Single and paired changes in a nanobody against a methylated-DNA–protein-cysteine S-methyltransferase

The surface covered by the binder, a nanobody, combines loops and helix on a methylated-DNA–protein-cysteine S-methyltransferase from Verrucomicrobiota. This enzyme family repairs alkylated DNA by moving the alkyl group onto one of its own cysteines. The structures and outcomes below are all computed by a structural model; they are likely but unverified, and no measurement supports them. Both chains are numbered sequentially.

Target sequence: MLCYDTYVLGNLTCTYVFTDVGLVSFEPEAKATKWRPSADWRRRLDDHFSGKSKLTDFDMAGTAFQKTVWRAIADIPRGETRTYTELAQIVGKPKAARAVASACAQNPLLFVIPCHRVVAKHGLGGYKYGTALKQQLLEQELC

Starting binder sequence: EVQLVESGGGVVQPGGSLRLSCVASRITFSIYFMAWYRQTPGNQRDWLATIALTGVTKYADSVKGRFTVSRDNAKNTVYLQMNSLRPEDTALYYCRDKSRGYWGQGTLVTVSS

A model of the two together, with the target as the first chain:
């Protein structure tokens, strides 16, 4: 049973989808869906983004490798970063940095899984929603 | 794994200046967030400043206007320029790879007449 709601994060209106298992998607666009509207997750999201607690209940579609990468990204603390090569080492596939970057680009839970914290060896790297947003998110984490 | 070595500490009179350096080695990448902290005996390490790979900086209120953080990415080096030093700035100063949480060993700054 799929439920949805919107969530305001800064000046962005996001749309997210969830089940009784966990969070399925989180996207930085306001959009209507045909799923059942439900406010049941609003407090969990407030607590996550304020730092009171950390969301771990995810119902993500993807390969086993993608899920391993996404969960490793979820463990990167605010104010920290990893390179794609380092993340490949962390997930036990040290030669798979390009596959890690592809998995980052397919992140279904934007902001909740903080892929903006994954960077290139000598620069910012890419970001699905543009490098300007990635830089802003990282700059908010300077302290 | 990254190794951080601070240098430039020493004894200086009140009102004086020092420039600290931190060299990062044993890496093949640029460290995105570098930070400076300081610690007095019996206290937690206090955050002072952070600098991103892009050059964007943030400072603790206690040092704003007196301390300036900068970096030379080609040398994997970060600097802390400390001006208008006061006796309460006496501390062990640490460089930190904030991206990964690694600490240097520290360099001692003593401000005394």
């Amino acid at each position: 049973m799929l439920c949805y709601d919107t969530y305001v994060l800064g000046n962005l209106t996001c749309t997210y989808v969830f089940t009784d298992v966990g969070l399925v998607s989180f996207e930085p666009e306001a959009k209507a869906t045909k799923w059942r509207p439900s406010a049941d997750w609003r407090r969990r999201l407030d607590d996550h983004f304020s730092g009171k607690s950390k969301l771990t209940d995810f119902d993500m579609a993807g390969t086993a490798f993608q899920k391993t990468v996404w969960r490793a990204i979820a463990d990167i603390p605010r104010g920290e970063t990893r390179t794609y090569t380092e993340l490949a080492q962390i997930v036990g596939k040290p030669k798979a940095a390009r596959a890690v970057a592809s998995a980052c680009a397919q992140n279904p839970l934007l902001f909740v899984i903080p892929c903006h914290r994954v960077v290139a060896k000598h620069g910012l790297g890419g970001y699905k929603y543009g490098t300007a947003l990635k830089q802003q998110l990282l700059e908010q984490e300077l302290c | 794994e990254v190794q951080l070595v601070e240098s430039g500490g020493g004894v200086v009179q009140p009102g004086g200046s020092l420039r600290l350096s931190c060299v990062a080695s044993r890496i093949t990448f640029s460290i995105y967030f570098m930070a400076w902290y300081r610690q007095t005996p019996g206290n937690q390490r206090d955050w002072l400043a952070t600098i991103a790979l892009t050059g964007v900086t943030k400072y603790a209120d206690s040092v704003k206007g007196r301390f300036t953080v900068s970096r030379d990415n080609a040398k994997n080096t970060v600097y802390l320029q400390m001006n208008s030093l006061r006796p309460e700035d006496t501390a062990l100063y640490y460089c930190r790879d904030k991206s990964r949480g690694y600490w240097g060993q520290g360099t001692l700054v003593t401000v005394s007449s």

On the target, the loop from Gly79 to Thr83 lies beside Glu86, and a second loop runs from Val119 to Leu124. A helical stretch contributes Gln135, Leu138, Glu139 and Glu141, followed by Leu142 and Cys143. The surface is therefore greasy in places, with acidic side chains around it and a basic patch at Lys121 and His122. In the starting binder, CDR1 lies over both loops and reaches Leu138 and Leu142, CDR2 faces Gly123, Glu139 and Leu142, and CDR3 meets Thr81, Arg82 and Glu86.

Trial 1 tests S30R in CDR1. Binder Ser30 pairs backbone to backbone with target Lys121 and hydrogen-bonds to His122. If S30R is applied to the binder, predicted binding will go down sharply, and the starting design remains the current lead. The model finds no reliable placement for the variant, so its new contacts cannot be read. A long, positively charged side chain probably sits poorly beside Lys121.

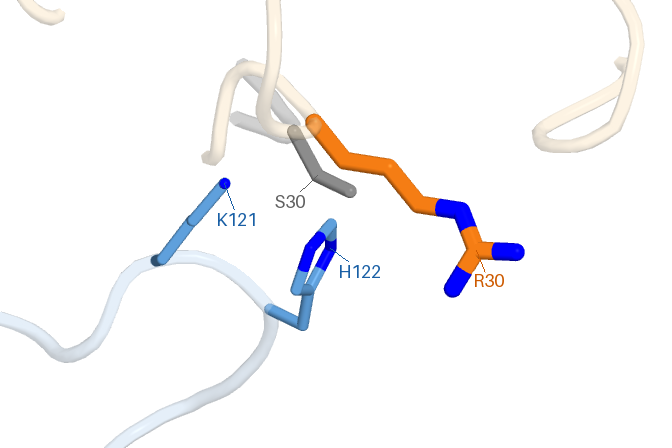
S30R with target residues Lys121 and His122; the old side chain is gray, the new one orange and the target's residues blue. Throughout, dashed lines are the polar contacts of just the one model drawn; the text goes by what most predictions agree on, which may be fewer bonds.

Trial 2 tests K58V in CDR2. Binder Lys58 rests against target Leu142 and Cys143. As a result of K58V, predicted affinity toward the target is neither gained nor lost, and the change is not carried forward. Val58 keeps the contact with Leu142 but not the one with Cys143. Valine's greasy side chain probably suits Leu142 well enough to offset the loss.

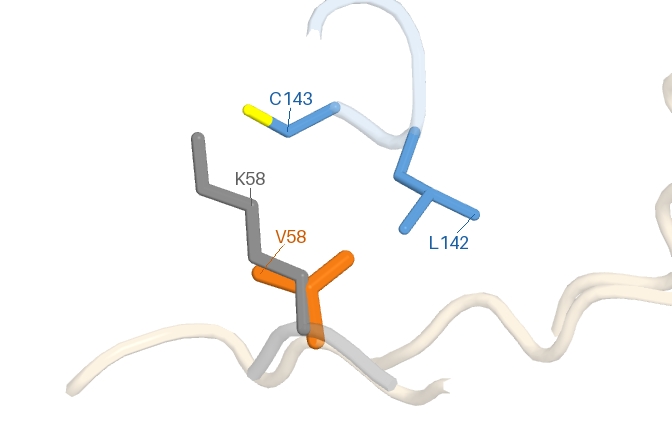
K58V with target residues Leu142 and Cys143.

Trial 3 combines S30Q/F33L in CDR1. Ser30 has the contacts already described, while Phe33 packs against target Gly79, Thr81, Leu138 and Leu142. Once S30Q/F33L is in the sequence, predicted affinity will be far lower, and the current lead stands. No dependable bound arrangement emerges. Leucine lacks the aromatic ring of Phe33 and glutamine is longer than serine; either could contribute, and the pair does not separate them.

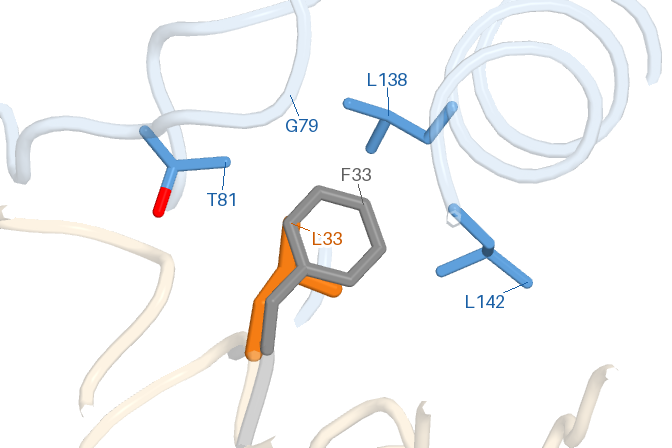
F33L with target residues Gly79, Thr81, Leu138 and Leu142.

Trial 4 combines F33S/V56A. Phe33 fills the same greasy area, and Val56 in CDR2 packs on target Glu139. The F33S/V56A variant's predicted binding to the target falls far short of the current lead, which is retained. Again the model cannot place the binder with confidence. Both replacements are smaller, so lost packing is a likely cause, though its division between the two positions is unknown.

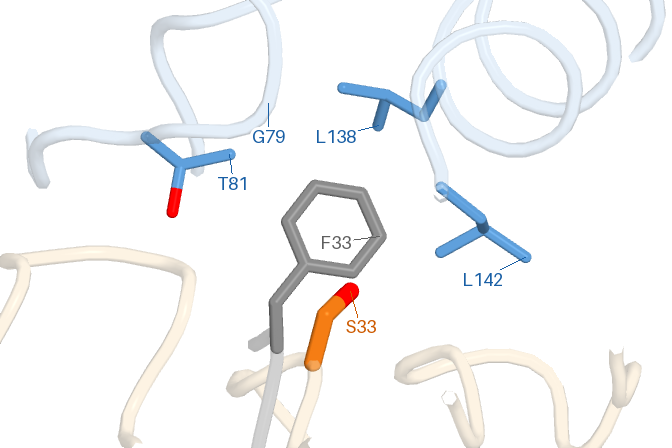
F33S with target residues Gly79, Thr81, Leu138 and Leu142.

Trial 5 combines F29Y/K98R. Phe29 in CDR1 packs on target Lys121, and Lys98 in CDR3 only grazes its neighbors, among them Gly79 and Leu142. If F29Y/K98R is applied to the binder, predicted binding will go down, and the current lead is kept. Tyr29 still packs on Lys121, and Arg98 gains packing on Gly79 and a hydrogen bond to the backbone of Leu142. Elsewhere, Tyr32 loses Val119, Leu53 loses Gly123 and Ser99 loses its packing on Thr81. These losses may outweigh the gains at Arg98.

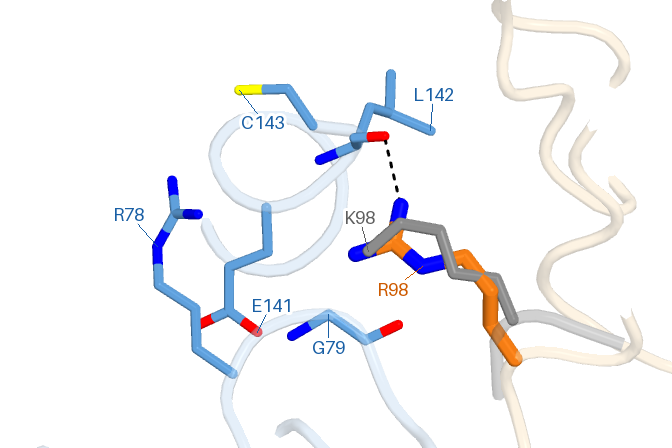
K98R with target residues Arg78, Gly79, Glu141, Leu142 and Cys143.

Trial 6 combines F29R/F33M, replacing the ring over Lys121 and the ring set among Gly79, Thr81, Leu138 and Leu142. As a result of F29R/F33M, predicted affinity toward the target is lost, and the current lead is unchanged. Arg29 gains a salt bridge with Glu86, hydrogen bonds to Thr81 and packing on Thr83, and Lys98 gains a hydrogen bond to the backbone of Leu142. Met33, however, no longer packs on Thr81, Tyr32 lets go of Thr81 and Val119, and Leu53 of Gly123. New polar contacts probably do not repay the lost packing.

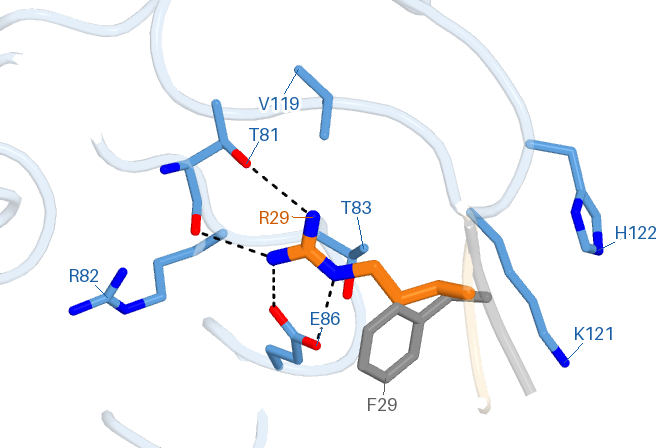
F29R with target residues Thr81, Arg82, Thr83, Glu86, Val119, Lys121 and His122.

Trial 7 combines L53T/S99R. Leu53 in CDR2 packs on target Gly123; Ser99 in CDR3 packs on and hydrogen-bonds to Thr81, and its backbone also bonds to Arg82. Once L53T/S99R is in the sequence, predicted affinity will be much lower, and the current lead holds. No trustworthy pose is left to interpret. Arginine is far bulkier than serine and may not fit, but the weaker greasy character of Thr53 could also matter.

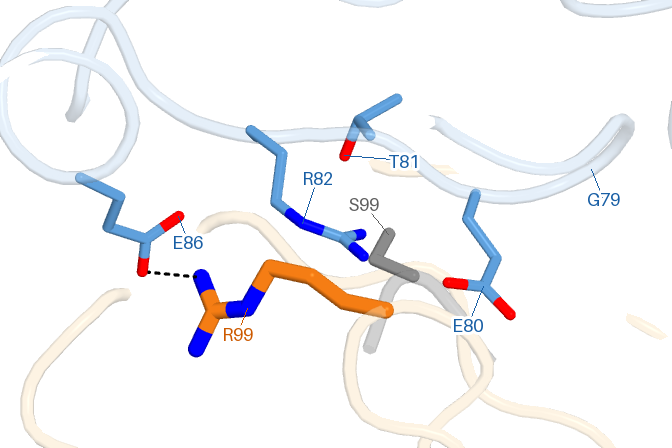
S99R with target residues Gly79, Glu80, Thr81, Arg82 and Glu86.

Trial 8 tests R100W in CDR3, where Arg100 packs on target Glu86 and forms a salt bridge with it. The R100W variant's predicted binding to the target underperforms the current lead by a wide margin, so Arg100 stays. The model offers no settled position for the tryptophan. The likely reason is that tryptophan carries no positive charge to answer Glu86.

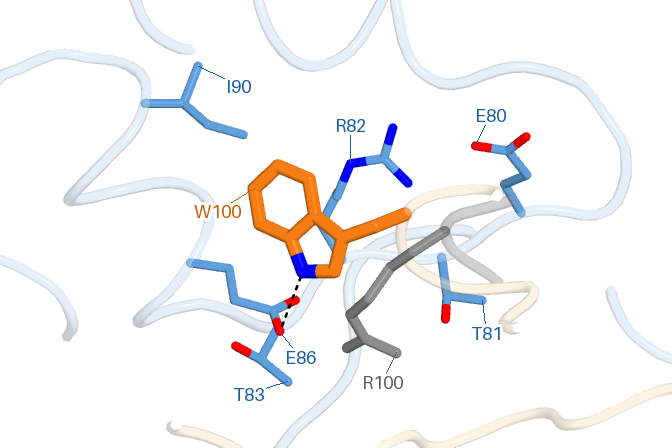
R100W with target residues Glu80, Thr81, Arg82, Thr83, Glu86 and Ile90.

Trial 9 tests R100I at the same salt bridge with Glu86. If R100I is applied to the binder, predicted binding will go down steeply, and the current lead persists. Here too the contacts cannot be assigned. Isoleucine is smaller than tryptophan but equally uncharged, which is consistent with a need for positive charge at this position.

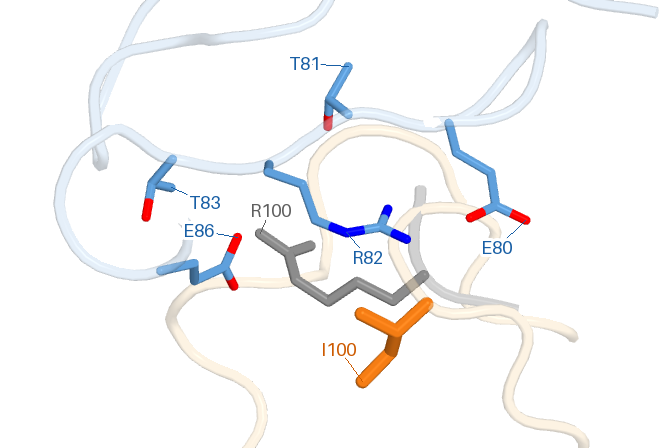
R100I with target residues Glu80, Thr81, Arg82, Thr83 and Glu86.

Trial 10 tests S30T, again where Ser30 pairs with the backbone of Lys121 and hydrogen-bonds to His122. As a result of S30T, predicted affinity toward the target is gained, and the variant becomes the current lead. Thr30 keeps both interactions. Threonine retains the hydroxyl group and adds little bulk, which explains why it is tolerated; the contacts do not show why it improves on serine.

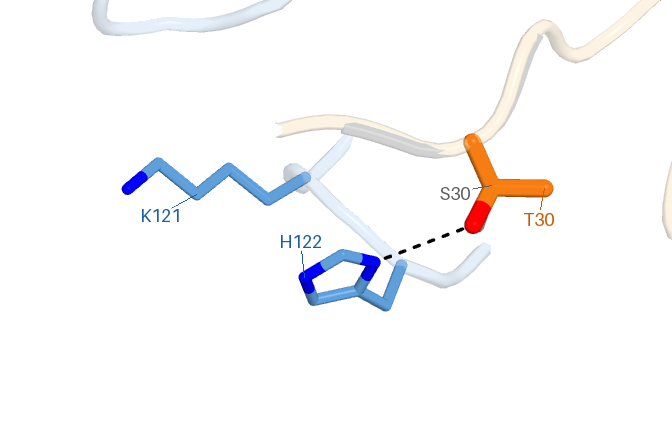
S30T with target residues Lys121 and His122.

Trial 11 tests Y32W in CDR1. Tyr32 packs on target Thr81, Val119, Leu124 and Leu138. Once Y32W is in the sequence, predicted affinity will be far lower, and the lead with Thr30 is kept. Trp32 still meets Thr81 and Leu124 and adds Gly123, but it loses Val119 and Leu138, while Leu53 loses Gly123. The larger ring system probably fits this pocket less well.

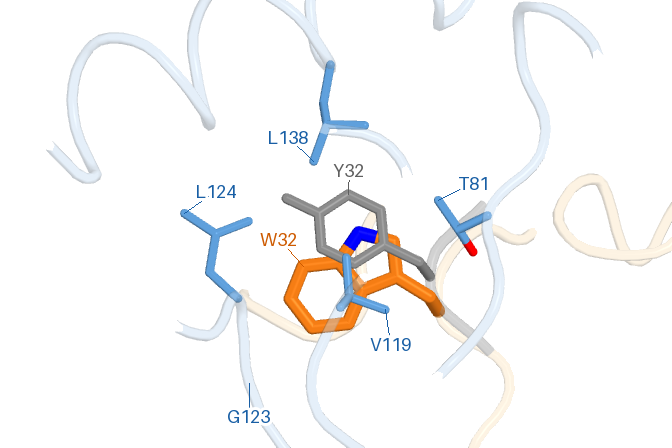
Y32W with target residues Thr81, Val119, Gly123, Leu124 and Leu138.

Trial 12 tests T57S in CDR2, where Thr57 makes only slight contact with target Leu142. The T57S variant's predicted binding to the target outperforms the current lead, and Ser57 is carried forward with Thr30. Ser57 touches Leu142 just as lightly, so the contacts do not explain the gain.

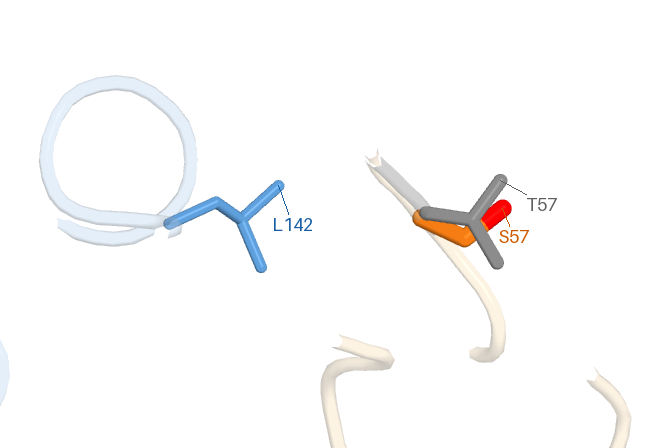
T57S with target residue Leu142.

Trial 13 combines T30S/A52S. Thr30 holds Lys121 and His122, and Ala52 in CDR2 lightly touches Leu142. If T30S/A52S is applied to the binder, predicted binding will go down by a large amount, and the current lead keeps Thr30 and Ala52. Ser30 retains the backbone pairing with Lys121 but loses His122; Ser52 still only brushes Leu142. Ser99 exchanges its packing on Glu80 and its bond to the Thr81 backbone for another hydrogen bond to Thr81. The lost His122 contact may contribute, but the effect of Ser52 is not isolated.

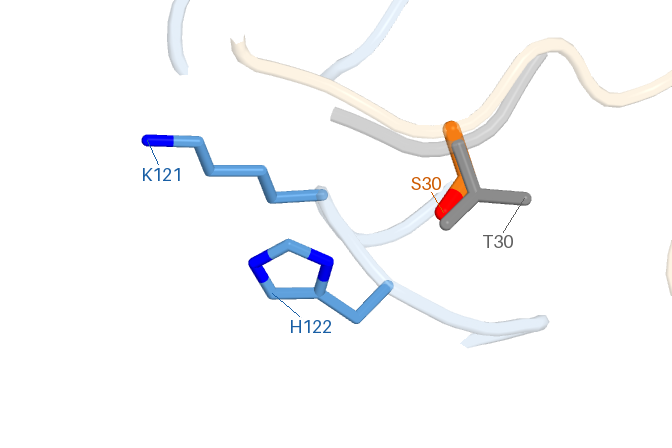
T30S with target residues Lys121 and His122.

Trial 14 combines F33T/S99A. Phe33 packs on Gly79, Thr81, Leu138 and Leu142; Ser99 now packs on Glu80 and hydrogen-bonds to the backbone of Thr81. As a result of F33T/S99A, predicted affinity toward the target is heavily lost, and the current lead is retained. The model gives no firm binding arrangement. Threonine removes the aromatic ring and alanine the hydroxyl, so either loss, or both, may be responsible.

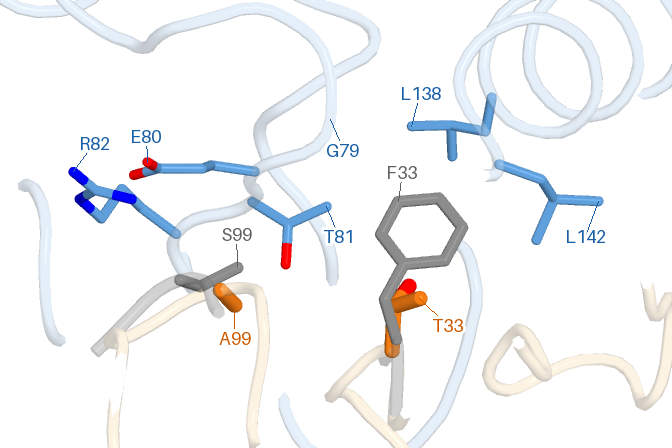
F33T/S99A laid onto the earlier design's pose, with target residues Gly79, Glu80, Thr81, Arg82, Leu138 and Leu142.

Trial 15 tests A52M, at the small residue beside Leu142. Once A52M is in the sequence, predicted affinity will be far lower, and Ala52 remains in the lead. Met52 packs on Leu138, Glu139 and Leu142, yet Ser99 loses Glu80 and its bond to the Thr81 backbone, gaining only a different bond to Thr81. The added bulk probably disturbs the fit more than its new contacts help.

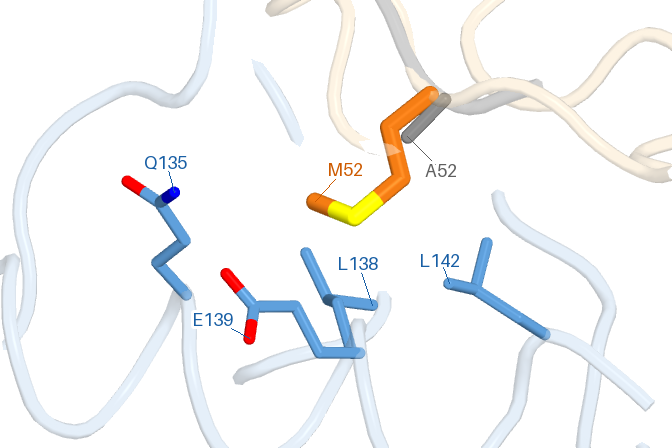
A52M with target residues Gln135, Leu138, Glu139 and Leu142.

Trial 16 combines A52S/T54V in CDR2. Ala52 lightly touches Leu142, and Thr54 lightly touches target Gln135. The A52S/T54V variant's predicted binding to the target is far weaker than that of the current lead, which stands. No pose is clear enough to read. Such slight starting contacts do not account for so large a loss, and the two changes cannot be told apart.

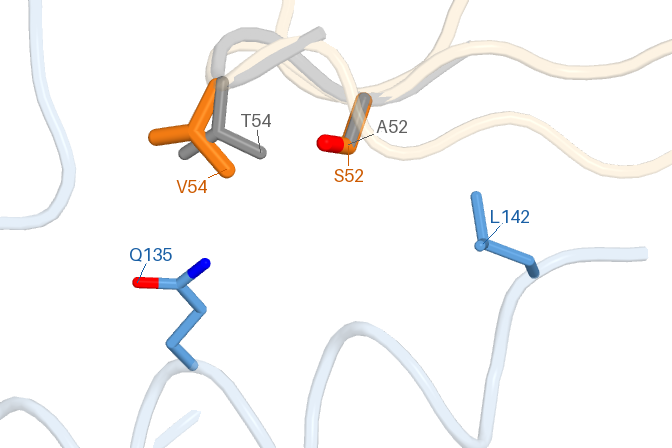
A52S/T54V laid onto the earlier design's pose, with target residues Gln135 and Leu142.

Trial 17 combines S57A/K98R. Ser57 brushes Leu142, and Lys98 sits loosely near Arg78, Gly79, Glu80 and Cys143. If S57A/K98R is applied to the binder, predicted binding will go up, and the variant becomes the lead. Ala57 still barely meets Leu142, whereas Arg98 packs on Gly79 and Leu142 and hydrogen-bonds to the backbones of Gly79, Glu141 and Leu142. Arginine's greater capacity for hydrogen bonding probably helps, though the share due to Ala57 is unknown.

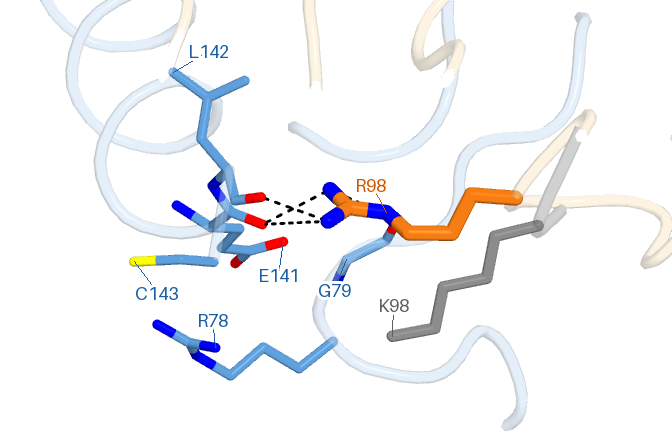
K98R with target residues Arg78, Gly79, Glu141, Leu142 and Cys143.

This last variant is the overall best. It differs from the starting binder by S30T/T57A/K98R, and its predicted binding is far stronger.

Final binder sequence: EVQLVESGGGVVQPGGSLRLSCVASRITFTIYFMAWYRQTPGNQRDWLATIALTGVAKYADSVKGRFTVSRDNAKNTVYLQMNSLRPEDTALYYCRDRSRGYWGQGTLVTVSS

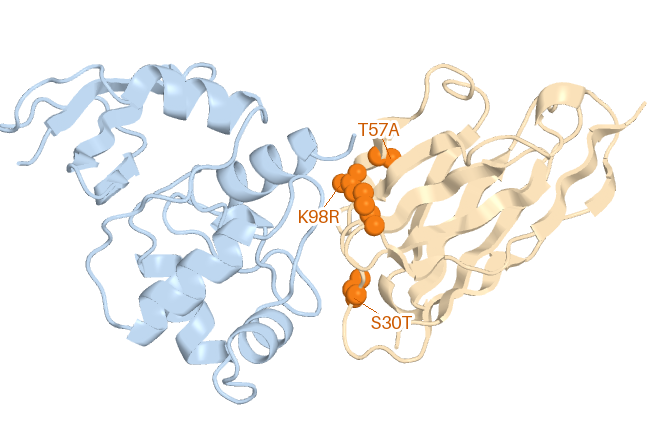
The whole final complex, with the target pale blue, the binder pale orange and the side chains that differ from the start shown as orange spheres.

The predictions favor a binder that matches both the greasy and the charged parts of this target. Arg100 is the clearest requirement: opposite Glu86, both uncharged replacements fail badly. Tyr32 suits the area around Thr81, Val119, Leu124 and Leu138 better than tryptophan. Phe33 appears to need its aromatic ring among Gly79, Thr81, Leu138 and Leu142, but every replacement there came with another change. Position 30 favors a small hydroxyl side chain, threonine above serine, near Lys121 and His122; arginine is best avoided. Position 52 favors alanine over bulky methionine, while the case against serine rests on pairs alone. Position 57 accepts small residues, and position 58 accepts lysine or valine. Arginine at position 98 looks useful for reaching the backbones around Gly79 and Leu142, but it appears in one weaker and one stronger pair, so its value may depend on its partners. Keeping Phe29, Leu53, Val56 and Ser99 is the cautious choice, since their replacements were tried only in losing pairs.